Mutating an antibody Fv against a Coprothermobacter RNA-binding protein

The target is an RNA-binding protein from Coprothermobacter, possibly a single domain of it: MCRSNTDSITRNISVGDVVKSVSGRTKGRFFVVVAENDRYVFLSDGENWPIGKSKKKNRKHVEGVGLKVERISDEEIRRFLRDLSRGGND

The starting Fv, with heavy (HC) and light (LC) chains each numbered sequentially: VH: QVQLKESGPGLVAPSQSLSITCTVSGFSDKNVFDNWIRQPPGKGLEWLGMILRGGRAFYNSALKSRLSITKDNSKSQVFLKMNSLQTDDTARYYCAREVSLPGDPLAFEYWGQGTLVTVSA VL: DIQMTQTTSSLSASLGDRVTISCRASHDVENALNWYQQKPDGTLKLLIYYASSLHSGVPSRFSGSGSGTDYSLTISNLEQEDVATYFCQQNFRSASTFGGGTKLEIK

Nobody has measured binding here, so every structure and outcome below is a computed prediction.

1. The first mutant combines HC F33L, HC F108M, LC E30D and LC S94V. HC F33 (CDR-H1) rests on target Y40 and F42, HC F108 (CDR-H3) has no stable contact, and LC E30 (CDR-L1) lies against target R25. LC S94 (CDR-L3) touches target F42 and hydrogen-bonds to G52 and S54. The mutant is predicted to bind more strongly and becomes the working design. LC V94 keeps the backbone bond to target S54 and fits against F42, K53, S54 and K56. HC L33 touches only target F42, LC D30 stays on R25, and HC M108 makes no stable contact. Trading a hydroxyl for more nonpolar packing at LC 94 may help, but any of the four mutations could be responsible.

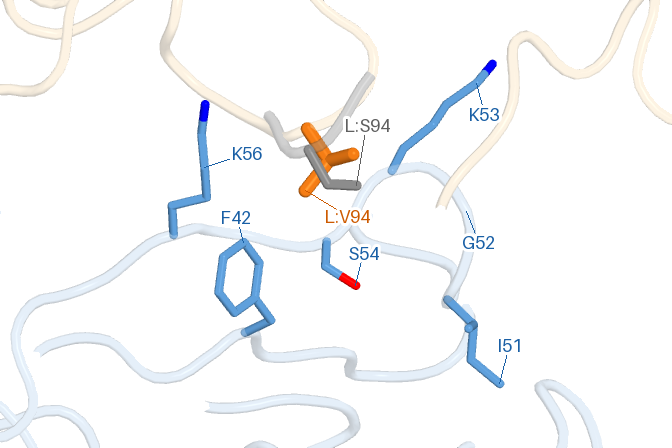
LC S94V, with the old side chain in gray, the new one in orange, and target residues including F42, K53, S54 and K56 in blue. In every panel, a dashed line is a polar contact in that particular model; the text follows the consensus of the predictions, so the two can differ.

2. Next come HC N31Y, HC L106V and LC N91E. HC N31 (CDR-H1) hydrogen-bonds along the target's N37, D38 and R39 loop, HC L106 (CDR-H3) covers target Y40 and K56, and LC N91 (CDR-L3) hydrogen-bonds to that same lysine. In this model, the set appears to leave the Fv far worse at binding, and it is dropped. No reliable complex emerges, so I can only guess that tyrosine is too bulky for the asparagine's place.

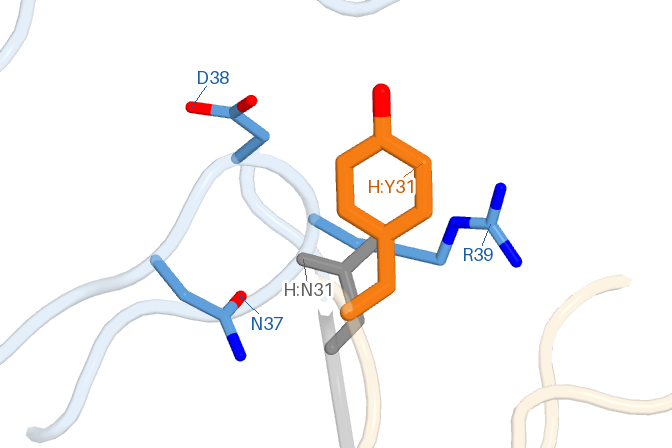
HC N31Y beside target N37, D38 and R39.

3. This mutant carries HC S100I, HC D104E, LC D28N and LC N91S. In CDR-H3, HC S100 hydrogen-bonds to target R39 and Y40, while HC D104 forms salt bridges with R39 and K60 and bonds to Y40 and N58. LC D28 (CDR-L1) pairs with target R25, and LC N91 bonds to target K56. Swapping these in is expected to give a much weaker binder, so the working design stands. The model cannot place this Fv with confidence. Disturbing several polar contacts together may be the cause, since even an extra methylene can misalign a salt bridge.

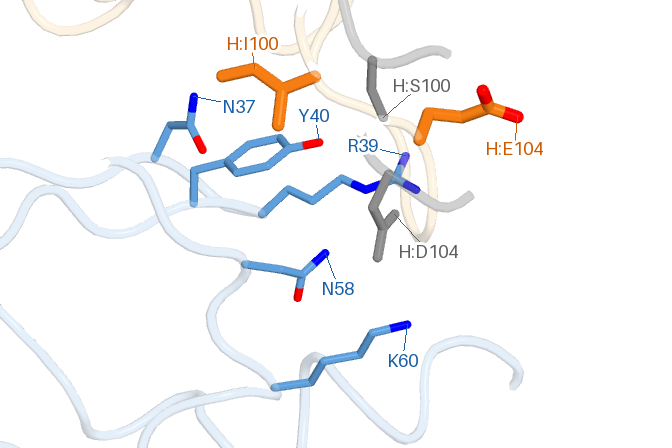
HC D104E and HC S100I, overlaid on the earlier design's pose, near target R39, Y40, N58 and K60.

4. Now take HC L52Y, HC F58W and HC S100A. In CDR-H2, HC L52 contacts target E36 and F42, and HC F58 lies on A35, F42 and G52. HC S100 bonds to target R39 and Y40. From the prediction, it seems this mutant binds far less strongly than the working design, and it is discarded. With no trustworthy pose to inspect, crowding by the larger CDR-H2 side chains is only a plausible explanation.

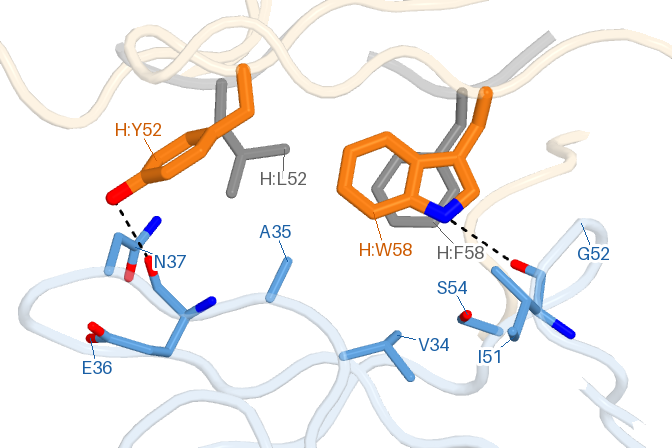
HC F58W and HC L52Y with target residues including A35, E36 and G52.

5. LC R93S changes a CDR-L3 arginine that bonds to the backbone of target N48 and leans on W49 and K53, close to that lysine's like charge. The mutant probably binds about as strongly, by prediction, and is not adopted. LC S93 touches only target K53, and HC M50 and HC F58 come off target F42. Relief from charge repulsion may offset the lost contacts.

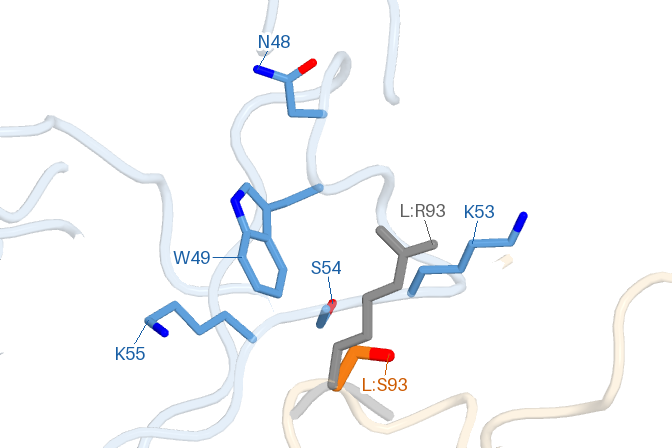
LC R93S next to target N48, W49 and K53.

6. Here LC R93D joins HC N31H, HC R56K and HC S100Q. LC R93 contacts target N48, W49 and K53, HC N31 holds the N37 to R39 loop, and HC S100 bonds to R39 and Y40. HC R56 (CDR-H2) just grazes target V34, A35 and I51. In this model, the combination appears far worse at binding and is left behind. Its placement is too uncertain to single out a cause, though this is another large loss involving HC N31.

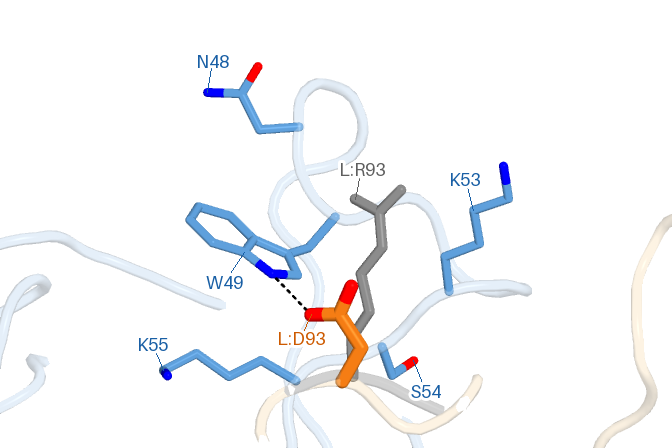
LC R93D among target N48, W49, K53, S54 and K55.

7. HC E98P alone replaces the CDR-H3 glutamate that forms a salt bridge with target K56. Swapping in proline is predicted to leave a much weaker binder, so the glutamate stays. No convincing bound structure results. Proline removes the charge and also restricts the backbone near the base of the loop, and either effect could account for the loss.

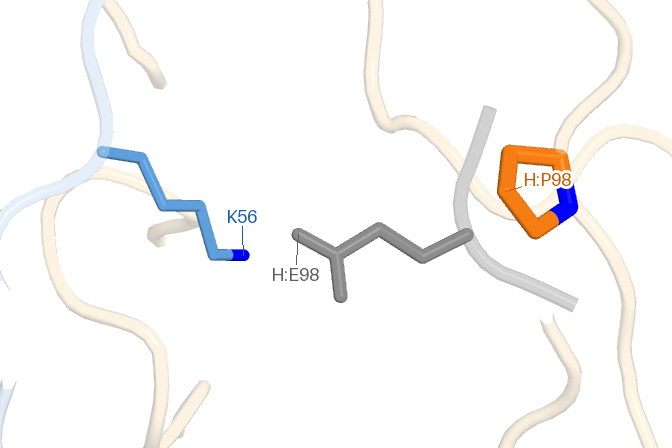
HC E98P and target K56.

8. LC A32E puts an acid at a CDR-L1 position with no consistent target contact. The modelled mutant seems to bind about as strongly as the working design, which keeps its alanine. LC E32 does form a salt bridge with target K55. The cost of stripping water from both charges may cancel the gain, so a new contact need not mean a better design.

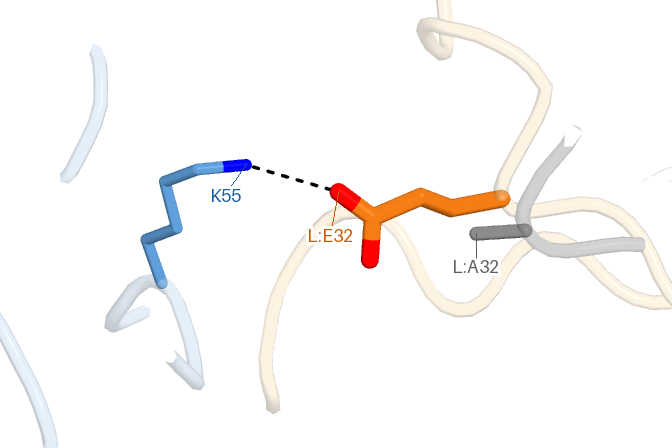
LC A32E and target K55.

9. LC F92D replaces a CDR-L3 ring that lies against target W49. The mutant is computed to bind more strongly and becomes the working design. LC D92 forms salt bridges with target R25 and K55, and its backbone bonds to that of K56, while HC F58 loses touch with target F42. This mutation comes alone, so it earns the credit. An acid within reach of both basic side chains probably suits the spot better than an aromatic ring.

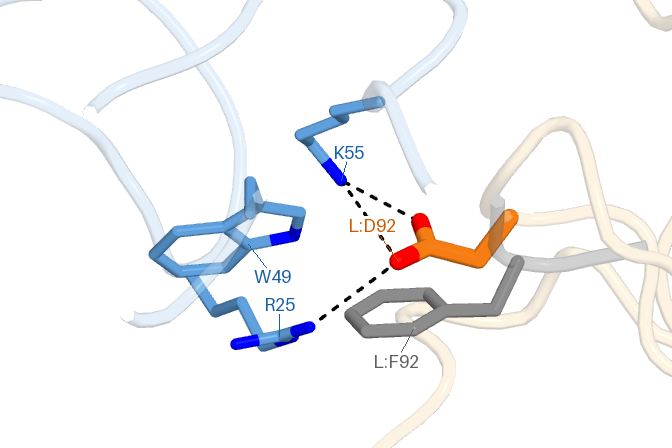
LC F92D with target R25, W49 and K55.

10. The next set is HC E98I, LC D92E and LC R93H. HC E98 pairs with target K56, LC D92 pairs with R25 and K55, and LC R93 contacts N48, W49 and K53. In this model, the set appears to leave the Fv worse at binding, and it is not kept. LC E92 retains the salt bridges but loses the backbone bond to target K56. HC I98 only brushes that lysine, LC H93 touches just K53, and HC D104 loses its bridge to target K60. I suspect the missing charge at HC 98, although the mutations are not separated.

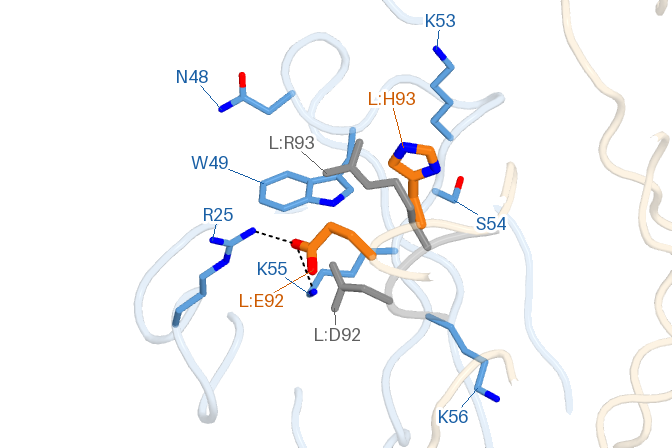
LC R93H and LC D92E with target residues including R25, W49, K53 and K55.

11. LC D92E returns, this time with HC S100G and HC E109Q. LC D92 bridges target R25 and K55, HC S100 bonds to and rests on R39 and Y40, and HC E109 (CDR-H3) has no lasting contact. Swapping these in is predicted to give a stronger binder, and all three enter the working design. LC E92 gives up target R25, keeps K55 and the K56 backbone bond, and adds packing and a hydrogen bond with W49. HC G100 hardly reaches target Y40, so the serine's bonds are dispensable here. The glutamate's longer reach might help, but it also appears in mutant 10, which suggests its companions matter.

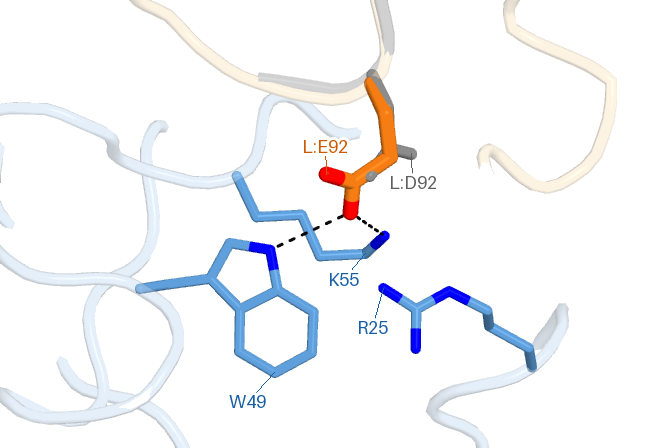
LC D92E with target R25, W49 and K55.

12. LC D28Q alters a CDR-L1 aspartate that now simply rests against target R25. It seems from the model that this mutant binds about as strongly as the working design, and it is not carried forward. LC Q28 rests on the same arginine, suggesting that charge at this position matters little in this background.

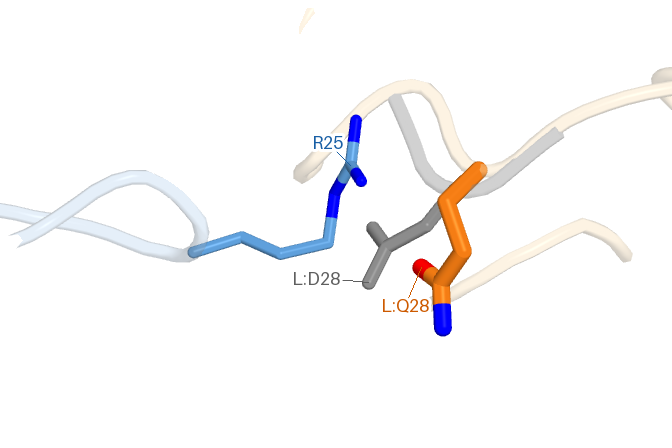
LC D28Q beside target R25.

13. This mutant combines HC L52D, HC E98S and HC D104G. HC L52 sits on target F42, HC E98 pairs with K56, and HC D104 engages R39, Y40, N58 and K60. It is predicted to bind far less strongly and is set aside. The model finds no dependable docking. Likely reasons are the removal of acids facing basic target residues and the placement of a charge against a hydrophobic ring.

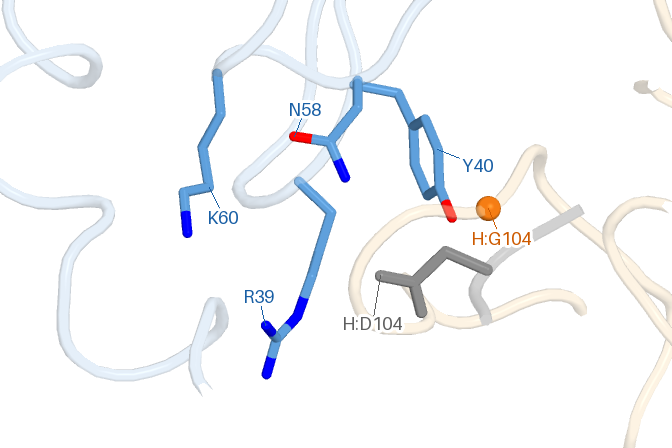
HC D104G with target R39, Y40, N58 and K60.

14. Now consider HC F58A, LC E92Q and LC V94L. HC F58 covers target A35 and G52, LC E92 engages W49, K55 and K56, and LC V94 fits against F42 and K56 while bonding to the S54 backbone. In this model, the trio appears to make binding far worse, so the working design is unchanged. The pose is unresolved, leaving the lost ring, the lost charge and the bulkier leucine all as candidates.

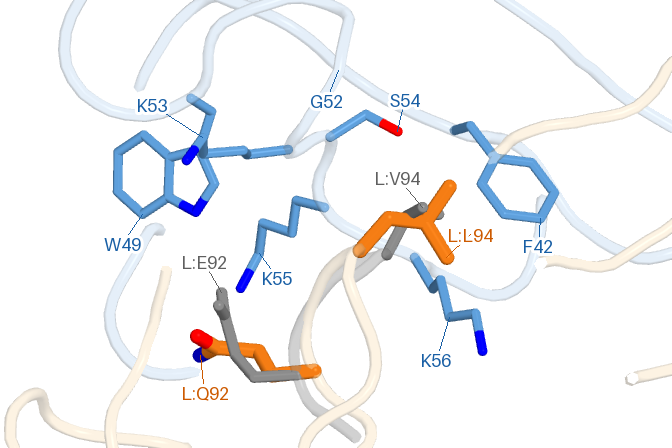
LC V94L and LC E92Q with target residues including F42, W49, S54, K55 and K56.

15. LC V94P changes only the valine that touches target F42 and K56 and pairs its backbone with S54. Swapping in proline is expected to leave a much weaker binder, and valine is retained. LC P94 touches only target K53. The S54 bond disappears, as do the backbone bonds from LC E92 to target K56 and from HC N31 to target N37. Proline lacks the amide hydrogen that serine and valine both offer, which probably undoes the pairing between CDR-L3 and the target backbone.

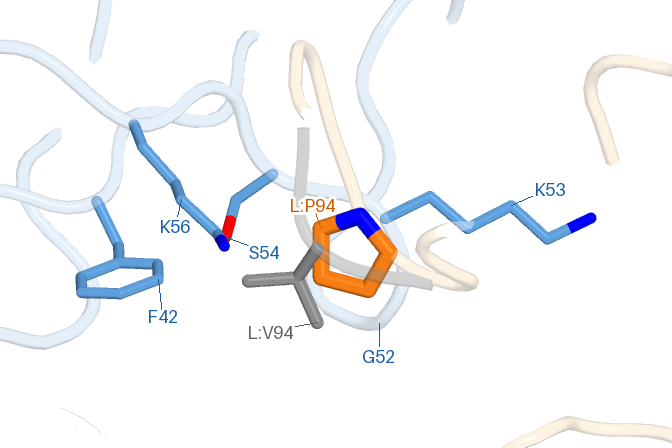
LC V94P with target F42, G52, K53, S54 and K56.

The best design overall is mutant 11, predicted to bind far better than the start. It carries HC F33L, S100G, F108M and E109Q, together with LC E30D, F92E and S94V.

Its sequence is: VH: QVQLKESGPGLVAPSQSLSITCTVSGFSDKNVLDNWIRQPPGKGLEWLGMILRGGRAFYNSALKSRLSITKDNSKSQVFLKMNSLQTDDTARYYCAREVGLPGDPLAMQYWGQGTLVTVSA VL: DIQMTQTTSSLSASLGDRVTISCRASHDVDNALNWYQQKPDGTLKLLIYYASSLHSGVPSRFSGSGSGTDYSLTISNLEQEDVATYFCQQNERVASTFGGGTKLEIK

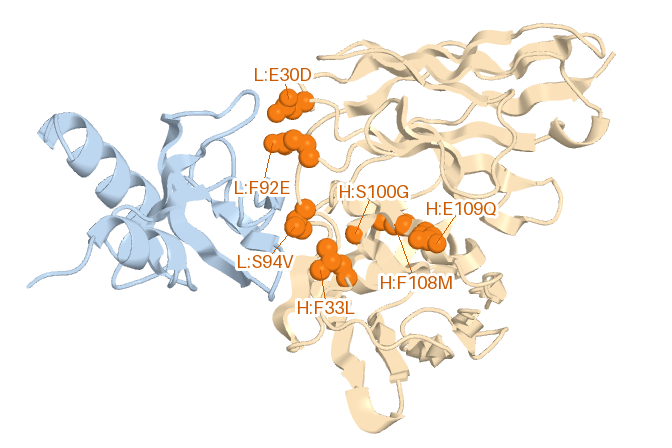
The whole final complex, with the target in pale blue, the Fv in pale orange, and side chains that differ from the start as orange spheres.

So what does this target want? The predictions favor acids aimed at its basic residues: HC E98 at K56, HC D104 at R39 and K60, and an aspartate or glutamate at LC 92 near K55. The acid at LC 92 has the cleanest support, whereas an extra one at LC 32 brings no clear gain.

Around target F42, the predictions favor moderately sized hydrophobic side chains at HC 33, HC 50, HC 52 and LC 94, flanked by HC F58 on A35 and G52 and HC L106 on Y40 and K56. They also favor keeping the backbone bonds of LC 92 and LC 94 to target K56 and S54. The hydrogen-bonding asparagines at HC 31 and LC 91 look worth preserving, though they are only changed in combinations. LC 28 and LC 93 tolerate glutamine and serine, respectively. The predictions argue against proline at HC 98 or LC 94 and, less directly, against enlarging HC 52 and HC 58 or removing the acids at HC 98 and HC 104.